Client: How does a small protein grip a sheet where aromatic and aliphatic side chains lie among charged ones, beside a loop mixing phenylalanines with polar groups? That is the problem posed by this Lrp/AsnC ligand binding domain-containing protein from Jannaschia.

The target sequence: MHCVFVQIRCRPGTTYAVADAIVLREIHSELYSTSGEFDLLMKLYIPEGADTGRFINDNLLDIDGIERTFTTITFNTF

The starting minibinder, 77 residues long: MSFEFVYNPEKDKLIVLITMDEGDERINIILEIKNGELPEPGLGAEDGDAEEPDPDDPEIQELVREAVEEYRRRLAS

Consultant: In general, a binder has to cover oily surface without stranding polar groups away from water. All the structures and binding outcomes here come from computation, not measurement.

Client: Take Pro39His with Leu43Tyr, in the binder's fourth strand. Pro39 rests on target Asn76, while Leu43 grazes target Ile73 and Phe75. Does the pair leave predicted binding intact?

Consultant: Yes, essentially untouched, so the starting design remains the incumbent. The binder shifts, His39 finds no stable partner, and Tyr43 only brushes target Thr72 and Ile73. Neither ring seems to add useful surface.

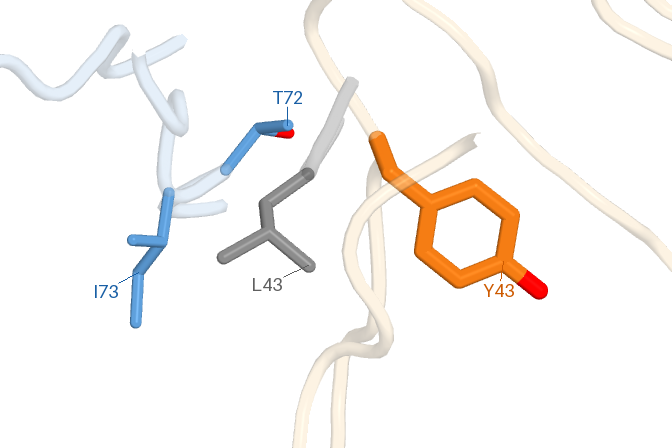
Leu43Tyr near target Thr72 and Ile73, with the old binder overlaid on the new pose, the old side chain gray, the new orange and target residues blue. Only one of the repeated predictions is pictured each time, with dashes for its possible hydrogen bonds; the text counts only contacts that most of the models share.

Client: Binder Glu32, in the third strand, lies against target Phe5 and forms a salt bridge with target Lys43, though close to target Glu30. Is Glu32Ile likely to harm binding?

Consultant: Yes, likely harmful, and the edit is dropped. No reliable bound arrangement emerges. The salt bridge may be worth more than relief from the neighbouring negative charge.

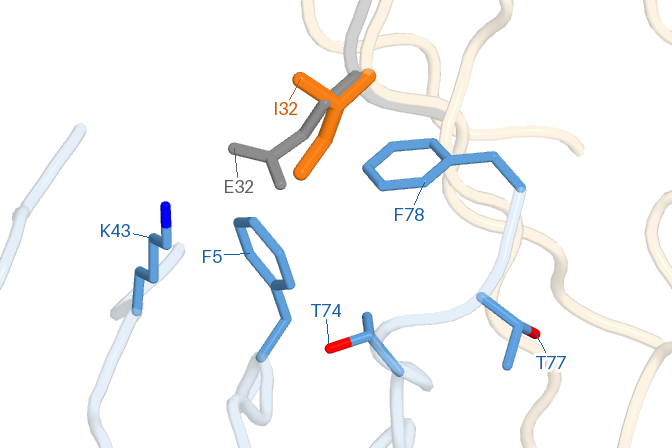
Glu32Ile with target Phe5, Lys43, Thr74, Thr77 and Phe78.

Client: In the binder's fourth strand, Leu43 skims target Ile73 and Phe75, and Gly44 skims target Thr72. Is Leu43Ala with Gly44Thr predicted to strengthen or weaken binding?

Consultant: Neither; predicted binding stays about the same, and the incumbent stands. Neither new residue holds a contact, and there was apparently little to lose.

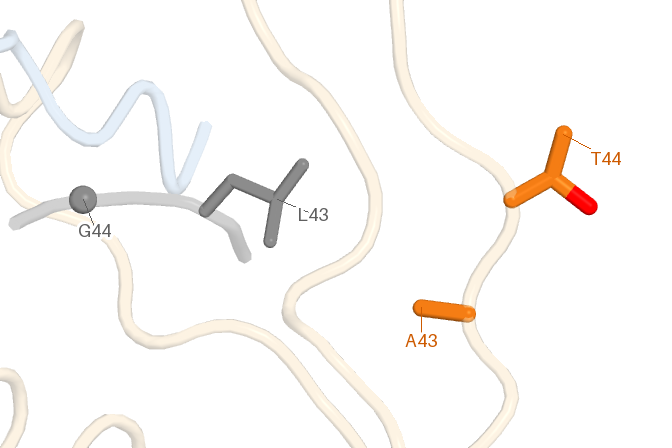
Leu43Ala and Gly44Thr, with the old binder overlaid on the new pose and no target residue near enough to draw.

Client: Binder Asn8, in the first strand, packs against and hydrogen-bonds to target Tyr32. Third-strand Ile29 touches target Phe75. Do Asn8Leu and Ile29Met leave modelled binding intact?

Consultant: No, they are predicted to impair it and are discarded. The binder cannot be placed with confidence. Leucine cannot hydrogen-bond to a tyrosine hydroxyl through its side chain, a plausible cost, but the methionine may share the blame.

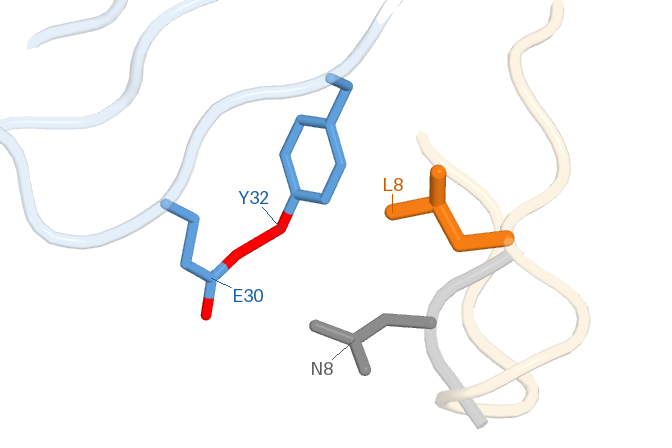
Asn8Leu with target Glu30 and Tyr32.

Client: Binder Pro41, in the fourth strand, sits against target Phe75, while loop residue Asp47 has no lasting contact. Is Pro41Glu with Asp47Leu likely to harm binding?

Consultant: No, likely neutral, so neither is kept. The pose moves, leaving Glu41 just within reach of target Thr77 and Phe78. Binder Glu52 now covers target Phe75, perhaps compensating for the proline.

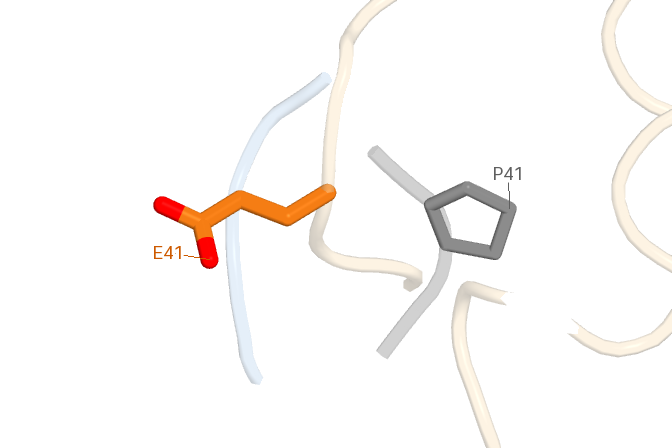
Pro41Glu, with the old binder overlaid on the new pose and no target residue near enough to draw.

Client: What about Asn28His with Pro41Ala? Third-strand Asn28 meets target Phe70, and Pro41 meets target Phe75. Is this variant predicted to strengthen or weaken binding?

Consultant: Predicted to strengthen it, making it the incumbent. His28 contacts target Phe38 as well as Phe70, and Ala41 makes a backbone-to-backbone hydrogen bond with target Phe75. Binder Glu52 gains target Ile73, while binder Leu17 loses target Gln7. A ring may suit the aromatic patch, and alanine offers the backbone NH that proline lacks, but their contributions cannot be separated.

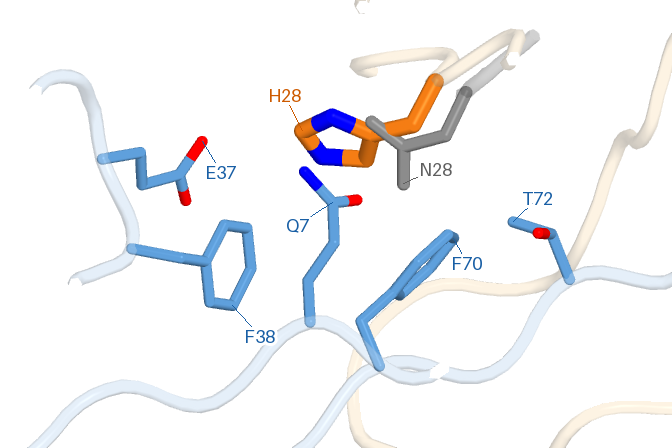
Asn28His with target Gln7, Glu37, Phe38, Phe70 and Thr72.

Client: Binder Leu17, in the second strand, leans on target Leu41. Fourth-strand Gly44 and Ala45 lightly touch the target around Phe70 and Thr71. Do Leu17Phe, Gly44Val and Ala45Ile leave predicted binding intact?

Consultant: No, they impair it severely in the prediction, and the incumbent stays. No dependable pose appears. All three add bulk, so crowding is possible, though no single culprit can be named.

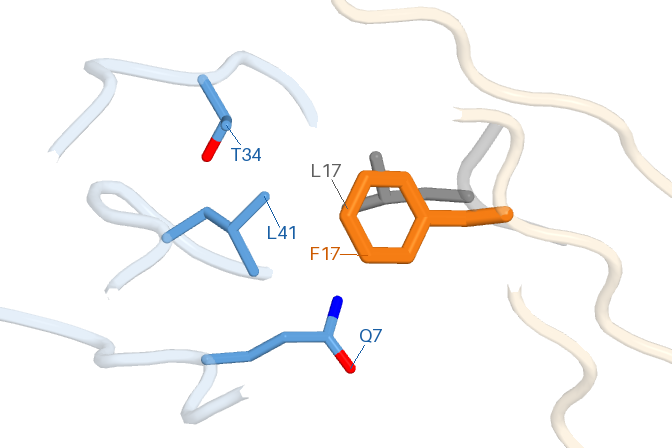
Leu17Phe with target Gln7, Thr34 and Leu41.

Client: Second-strand Lys13 pairs with target Glu30 but lies near target Lys43. Fourth-strand Glu40 grazes target Phe75, and Gly44 grazes target Phe70 through Thr72. Are Lys13Gln, Glu40Gln and Gly44Thr likely to harm binding?

Consultant: No, likely beneficial, and all carry forward. In a shifted pose, Gln40 touches target Cys3 and hydrogen-bonds to target Thr74, Thr44 meets target Phe70, and Gln13 has no settled partner. The backbones of binder Leu38 and Pro39 bond to target Thr77. These gains may outweigh binder Glu52 leaving target Ile73 and binder Glu46 approaching the like charge of target Glu37. Gly44Thr brought no gain in its earlier pairing, so any benefit probably depends on context.

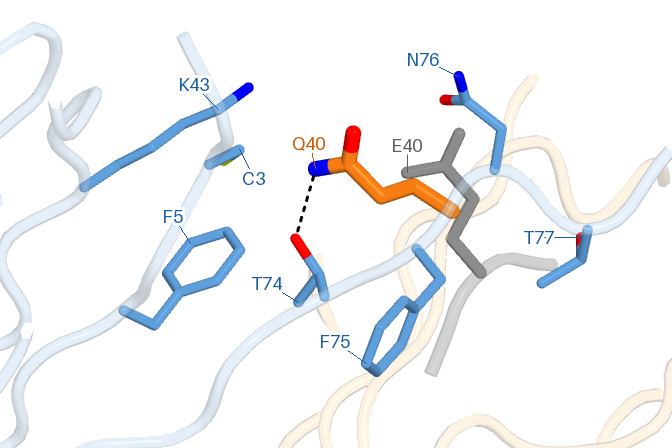
Glu40Gln amid target residues including Cys3, Thr74, Phe75 and Asn76.

Client: Binder Asn8 bonds to target Tyr32, the Pro39 backbone bonds to target Thr77, and loop residue Pro53 brushes target Phe75. Are Asn8Asp, Pro39Thr and Pro53Leu predicted to strengthen or weaken binding?

Consultant: Predicted to strengthen it, and this becomes the incumbent. Asp8 keeps the tyrosine bond despite nearby target Glu30, Thr39 extends the backbone bonding with target Thr77, and Leu53 has no regular contact. Binder Gln13 now bonds to target Tyr32, Ile30 reaches target Thr74, and Leu38 rests on target Thr77. Binder Lys11 loses a salt bridge to target Glu30, while Glu46 escapes target Glu37. The richer hydrogen bonding may explain the gain.

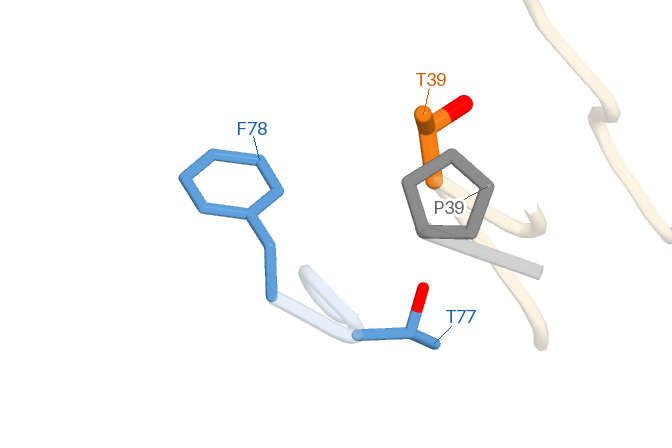
Pro39Thr with target Thr77 and Phe78.

Client: Third-strand Ile30 nestles against target Phe5, Thr72 and Thr74, while Gln61, in the binder's helix, has no stable target contact. Do Ile30Val and Gln61Lys leave computed binding intact?

Consultant: Yes, and they are predicted to improve it, so both stay. Val30 keeps the same partners, binder Glu32 packs against target Phe5, and binder Thr44 bonds to the backbone of target Ile73. The smaller side chain may let its neighbours settle, though Lys61 could contribute.

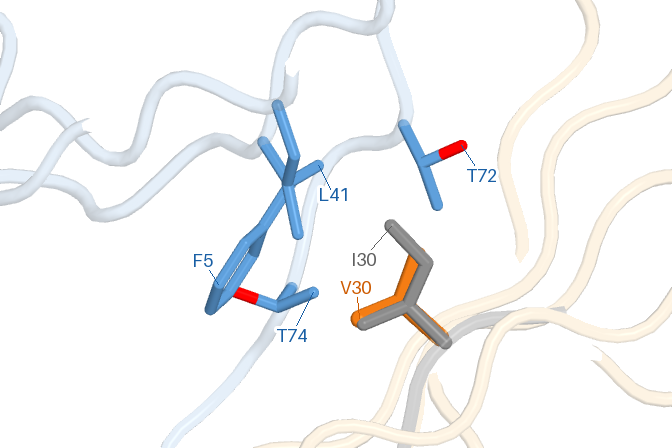
Ile30Val with target Phe5, Leu41, Thr72 and Thr74.

Client: Val30 occupies that same patch, first-strand Glu4 hydrogen-bonds to target Ser35, and loop residue Glu46 pairs with target Arg68 and lies on target Phe70. Are Glu4Asp, Val30Met and Glu46Asp likely to harm binding?

Consultant: Yes, likely harmful, and none is retained. Met30 keeps valine's partners, but Asp4 disengages and Asp46 merely grazes target Phe70. Binder Leu17 and Glu32 also lose their packing. The shorter acids probably cannot reach, and methionine's length may disturb the fit.

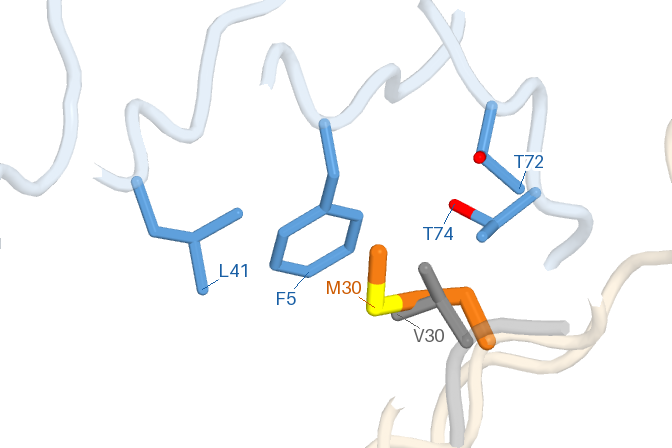
Val30Met with target Phe5, Leu41, Thr72 and Thr74.

Client: Glu52, in a binder loop, lies against target Phe75. Is Glu52Pro predicted to strengthen or weaken binding?

Consultant: Predicted to weaken it, so glutamate stays. Pro52 still touches that ring, but binder Thr44 loses its bond to target Ile73. Proline's restricted backbone may alter the loop and displace the nearby strand.

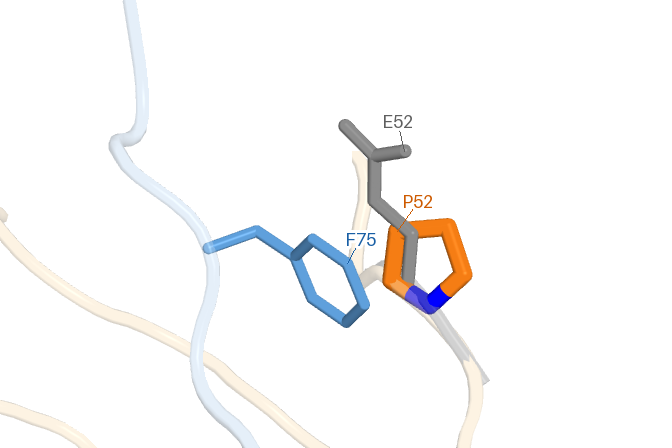
Glu52Pro with target Phe75.

Client: Second-strand Ile15 contacts target Phe5, Tyr32 and Leu41. Binder Gln40 touches target Cys3 and bonds to target Thr74, Asn76 and the backbone of Phe75, the residue that binder Glu52 covers. Do Ile15Thr, Gln40Leu and Glu52Ala leave predicted binding intact?

Consultant: No, the predicted loss is large, and the variant is set aside. Its placement is uncertain. Putting a polar group on an oily patch and an oily group among hydrogen-bond partners could each hurt, as could trimming Glu52.

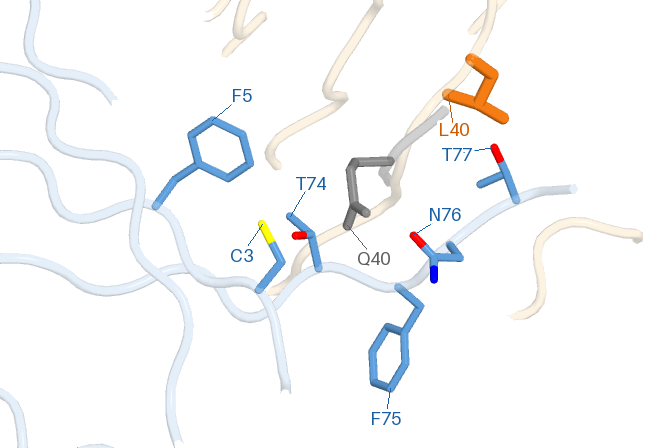
Gln40Leu, overlaid on the earlier design's pose, with target residues including Cys3, Thr74, Phe75 and Asn76.

Client: Binder Arg26, in the third strand, makes only glancing contact with target Glu37. Is Arg26Leu likely to harm binding?

Consultant: No, likely neutral, and the incumbent keeps arginine. Leu26 has no persistent contact, suggesting that this charge pairing contributes little.

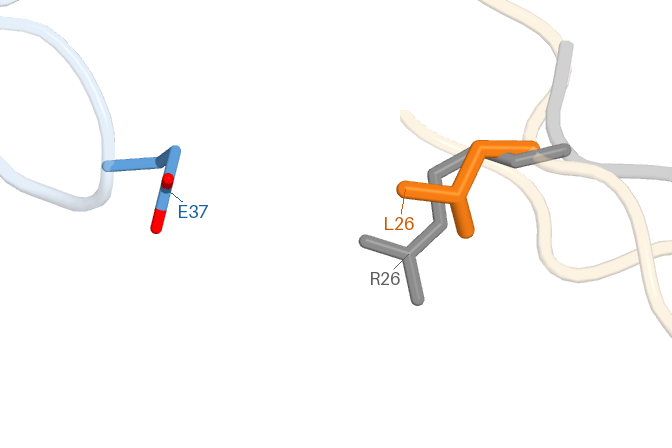
Arg26Leu with target Glu37.

Client: Binder Glu46 has its salt bridge to target Arg68 and its contact with target Phe70. Is Glu46Lys predicted to strengthen or weaken binding?

Consultant: Predicted to weaken it, so it is dropped. Lys46 holds no contact, binder Glu32 leaves target Phe5, and binder Thr44 loses target Ile73. Together with the aspartate variant, this suggests that the position needs both negative charge and reach.

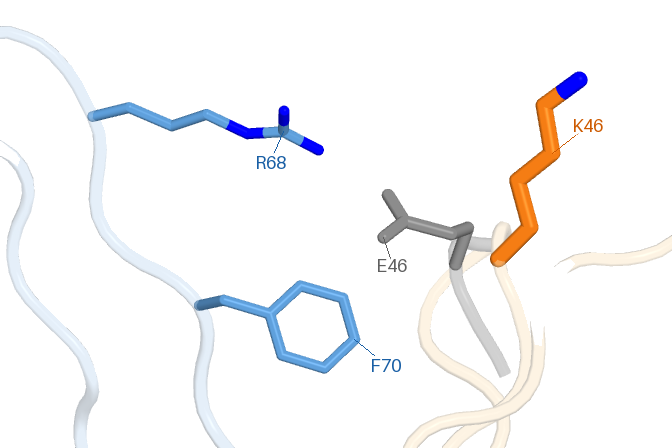
Glu46Lys with target Arg68 and Phe70.

Client: Binder Leu43 now just skims target Thr72 and Ile73. Does Leu43Ala alone leave modelled binding intact?

Consultant: Yes, and it improves predicted binding, so it joins the incumbent. Ala43 skims the same residues, so the contacts do not explain the gain. The edit was neutral alongside Gly44Thr in the starting design, which suggests that its surroundings matter.

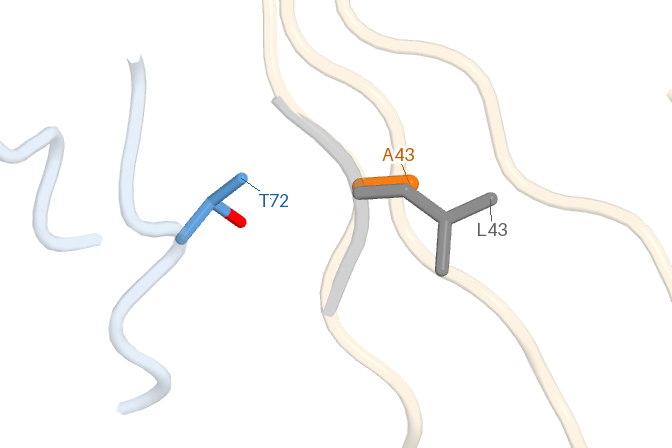
Leu43Ala with target Thr72.

Client: First-strand Val6 rests on target Tyr32, while binder loop residues Glu10 and Asn35 have no firm contacts. Are Val6Ile, Glu10Arg and Asn35Asp likely to harm binding?

Consultant: Yes, likely very harmful, and the incumbent stands. Ile6 adds target Thr34, Arg10 and Asp35 remain unengaged, and binder Lys11 regains its salt bridge with target Glu30. However, binder Glu32 loses target Phe5, Thr44 loses target Ile73, and Glu46 nears target Glu37. Extra bulk or altered loop charges may unsettle the interface, but the size of the loss is not well explained.

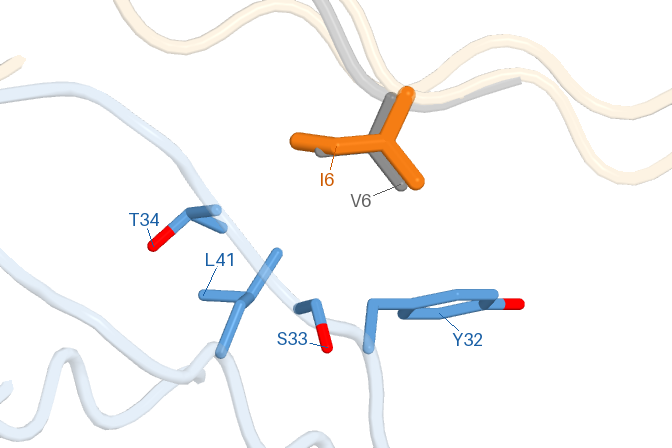
Val6Ile with target Tyr32, Ser33, Thr34 and Leu41.

Client: Which design comes out best overall?

Consultant: The incumbent carrying Asn8Asp, Lys13Gln, Asn28His, Ile30Val, Pro39Thr, Glu40Gln, Pro41Ala, Leu43Ala, Gly44Thr, Pro53Leu and Gln61Lys. Its predicted binding is far better than the starting design's, and its interface is modelled with confidence.

Its sequence: MSFEFVYDPEKDQLIVLITMDEGDERIHIVLEIKNGELTQAGATAEDGDAEELDPDDPEIKELVREAVEEYRRRLAS

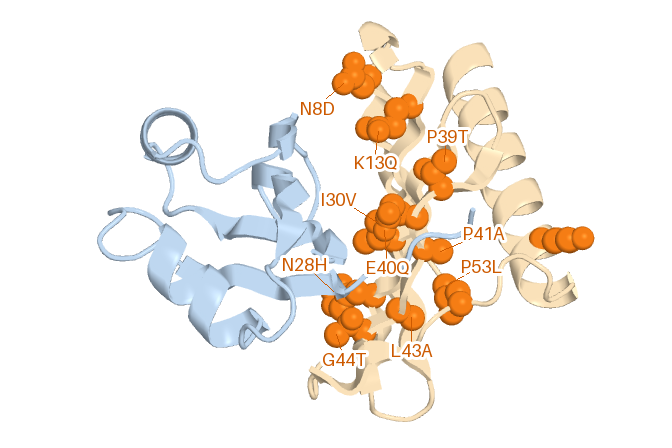
The whole final complex, with the target pale blue, the binder pale orange and side chains that differ from the start as orange spheres.

Client: So what does this target want from a binder?

Consultant: The predictions favor a compact aliphatic centre, with binder Ile15, Leu17 and Val30 over the patch around target Phe5 and Leu41. Beside it, target Tyr32 takes packing from binder Val6 and hydrogen bonds from Asp8 and Gln13, while binder His28 lies on target Phe70. Long acidic side chains suit the positive charges, with binder Glu32 facing target Lys43 and Glu46 facing target Arg68. Single edits support both glutamates.

They also favor a fourth strand hydrogen-bonded along the target from Ile73 to Thr77. That involves the backbones of binder Leu38, Thr39 and Ala41 and the neutral polar side chains of Gln40 and Thr44, with a small alanine at position 43.

The predictions argue against removing either of those salt bridges or placing proline at binder position 52. More tentatively, since those edits came in groups, they disfavor extra bulk at binder positions 6, 17, 30 and 45, shorter acids at 4 and 46, a polar residue at 15, and oily replacements for the hydrogen-bonding side chains at 8 and 40.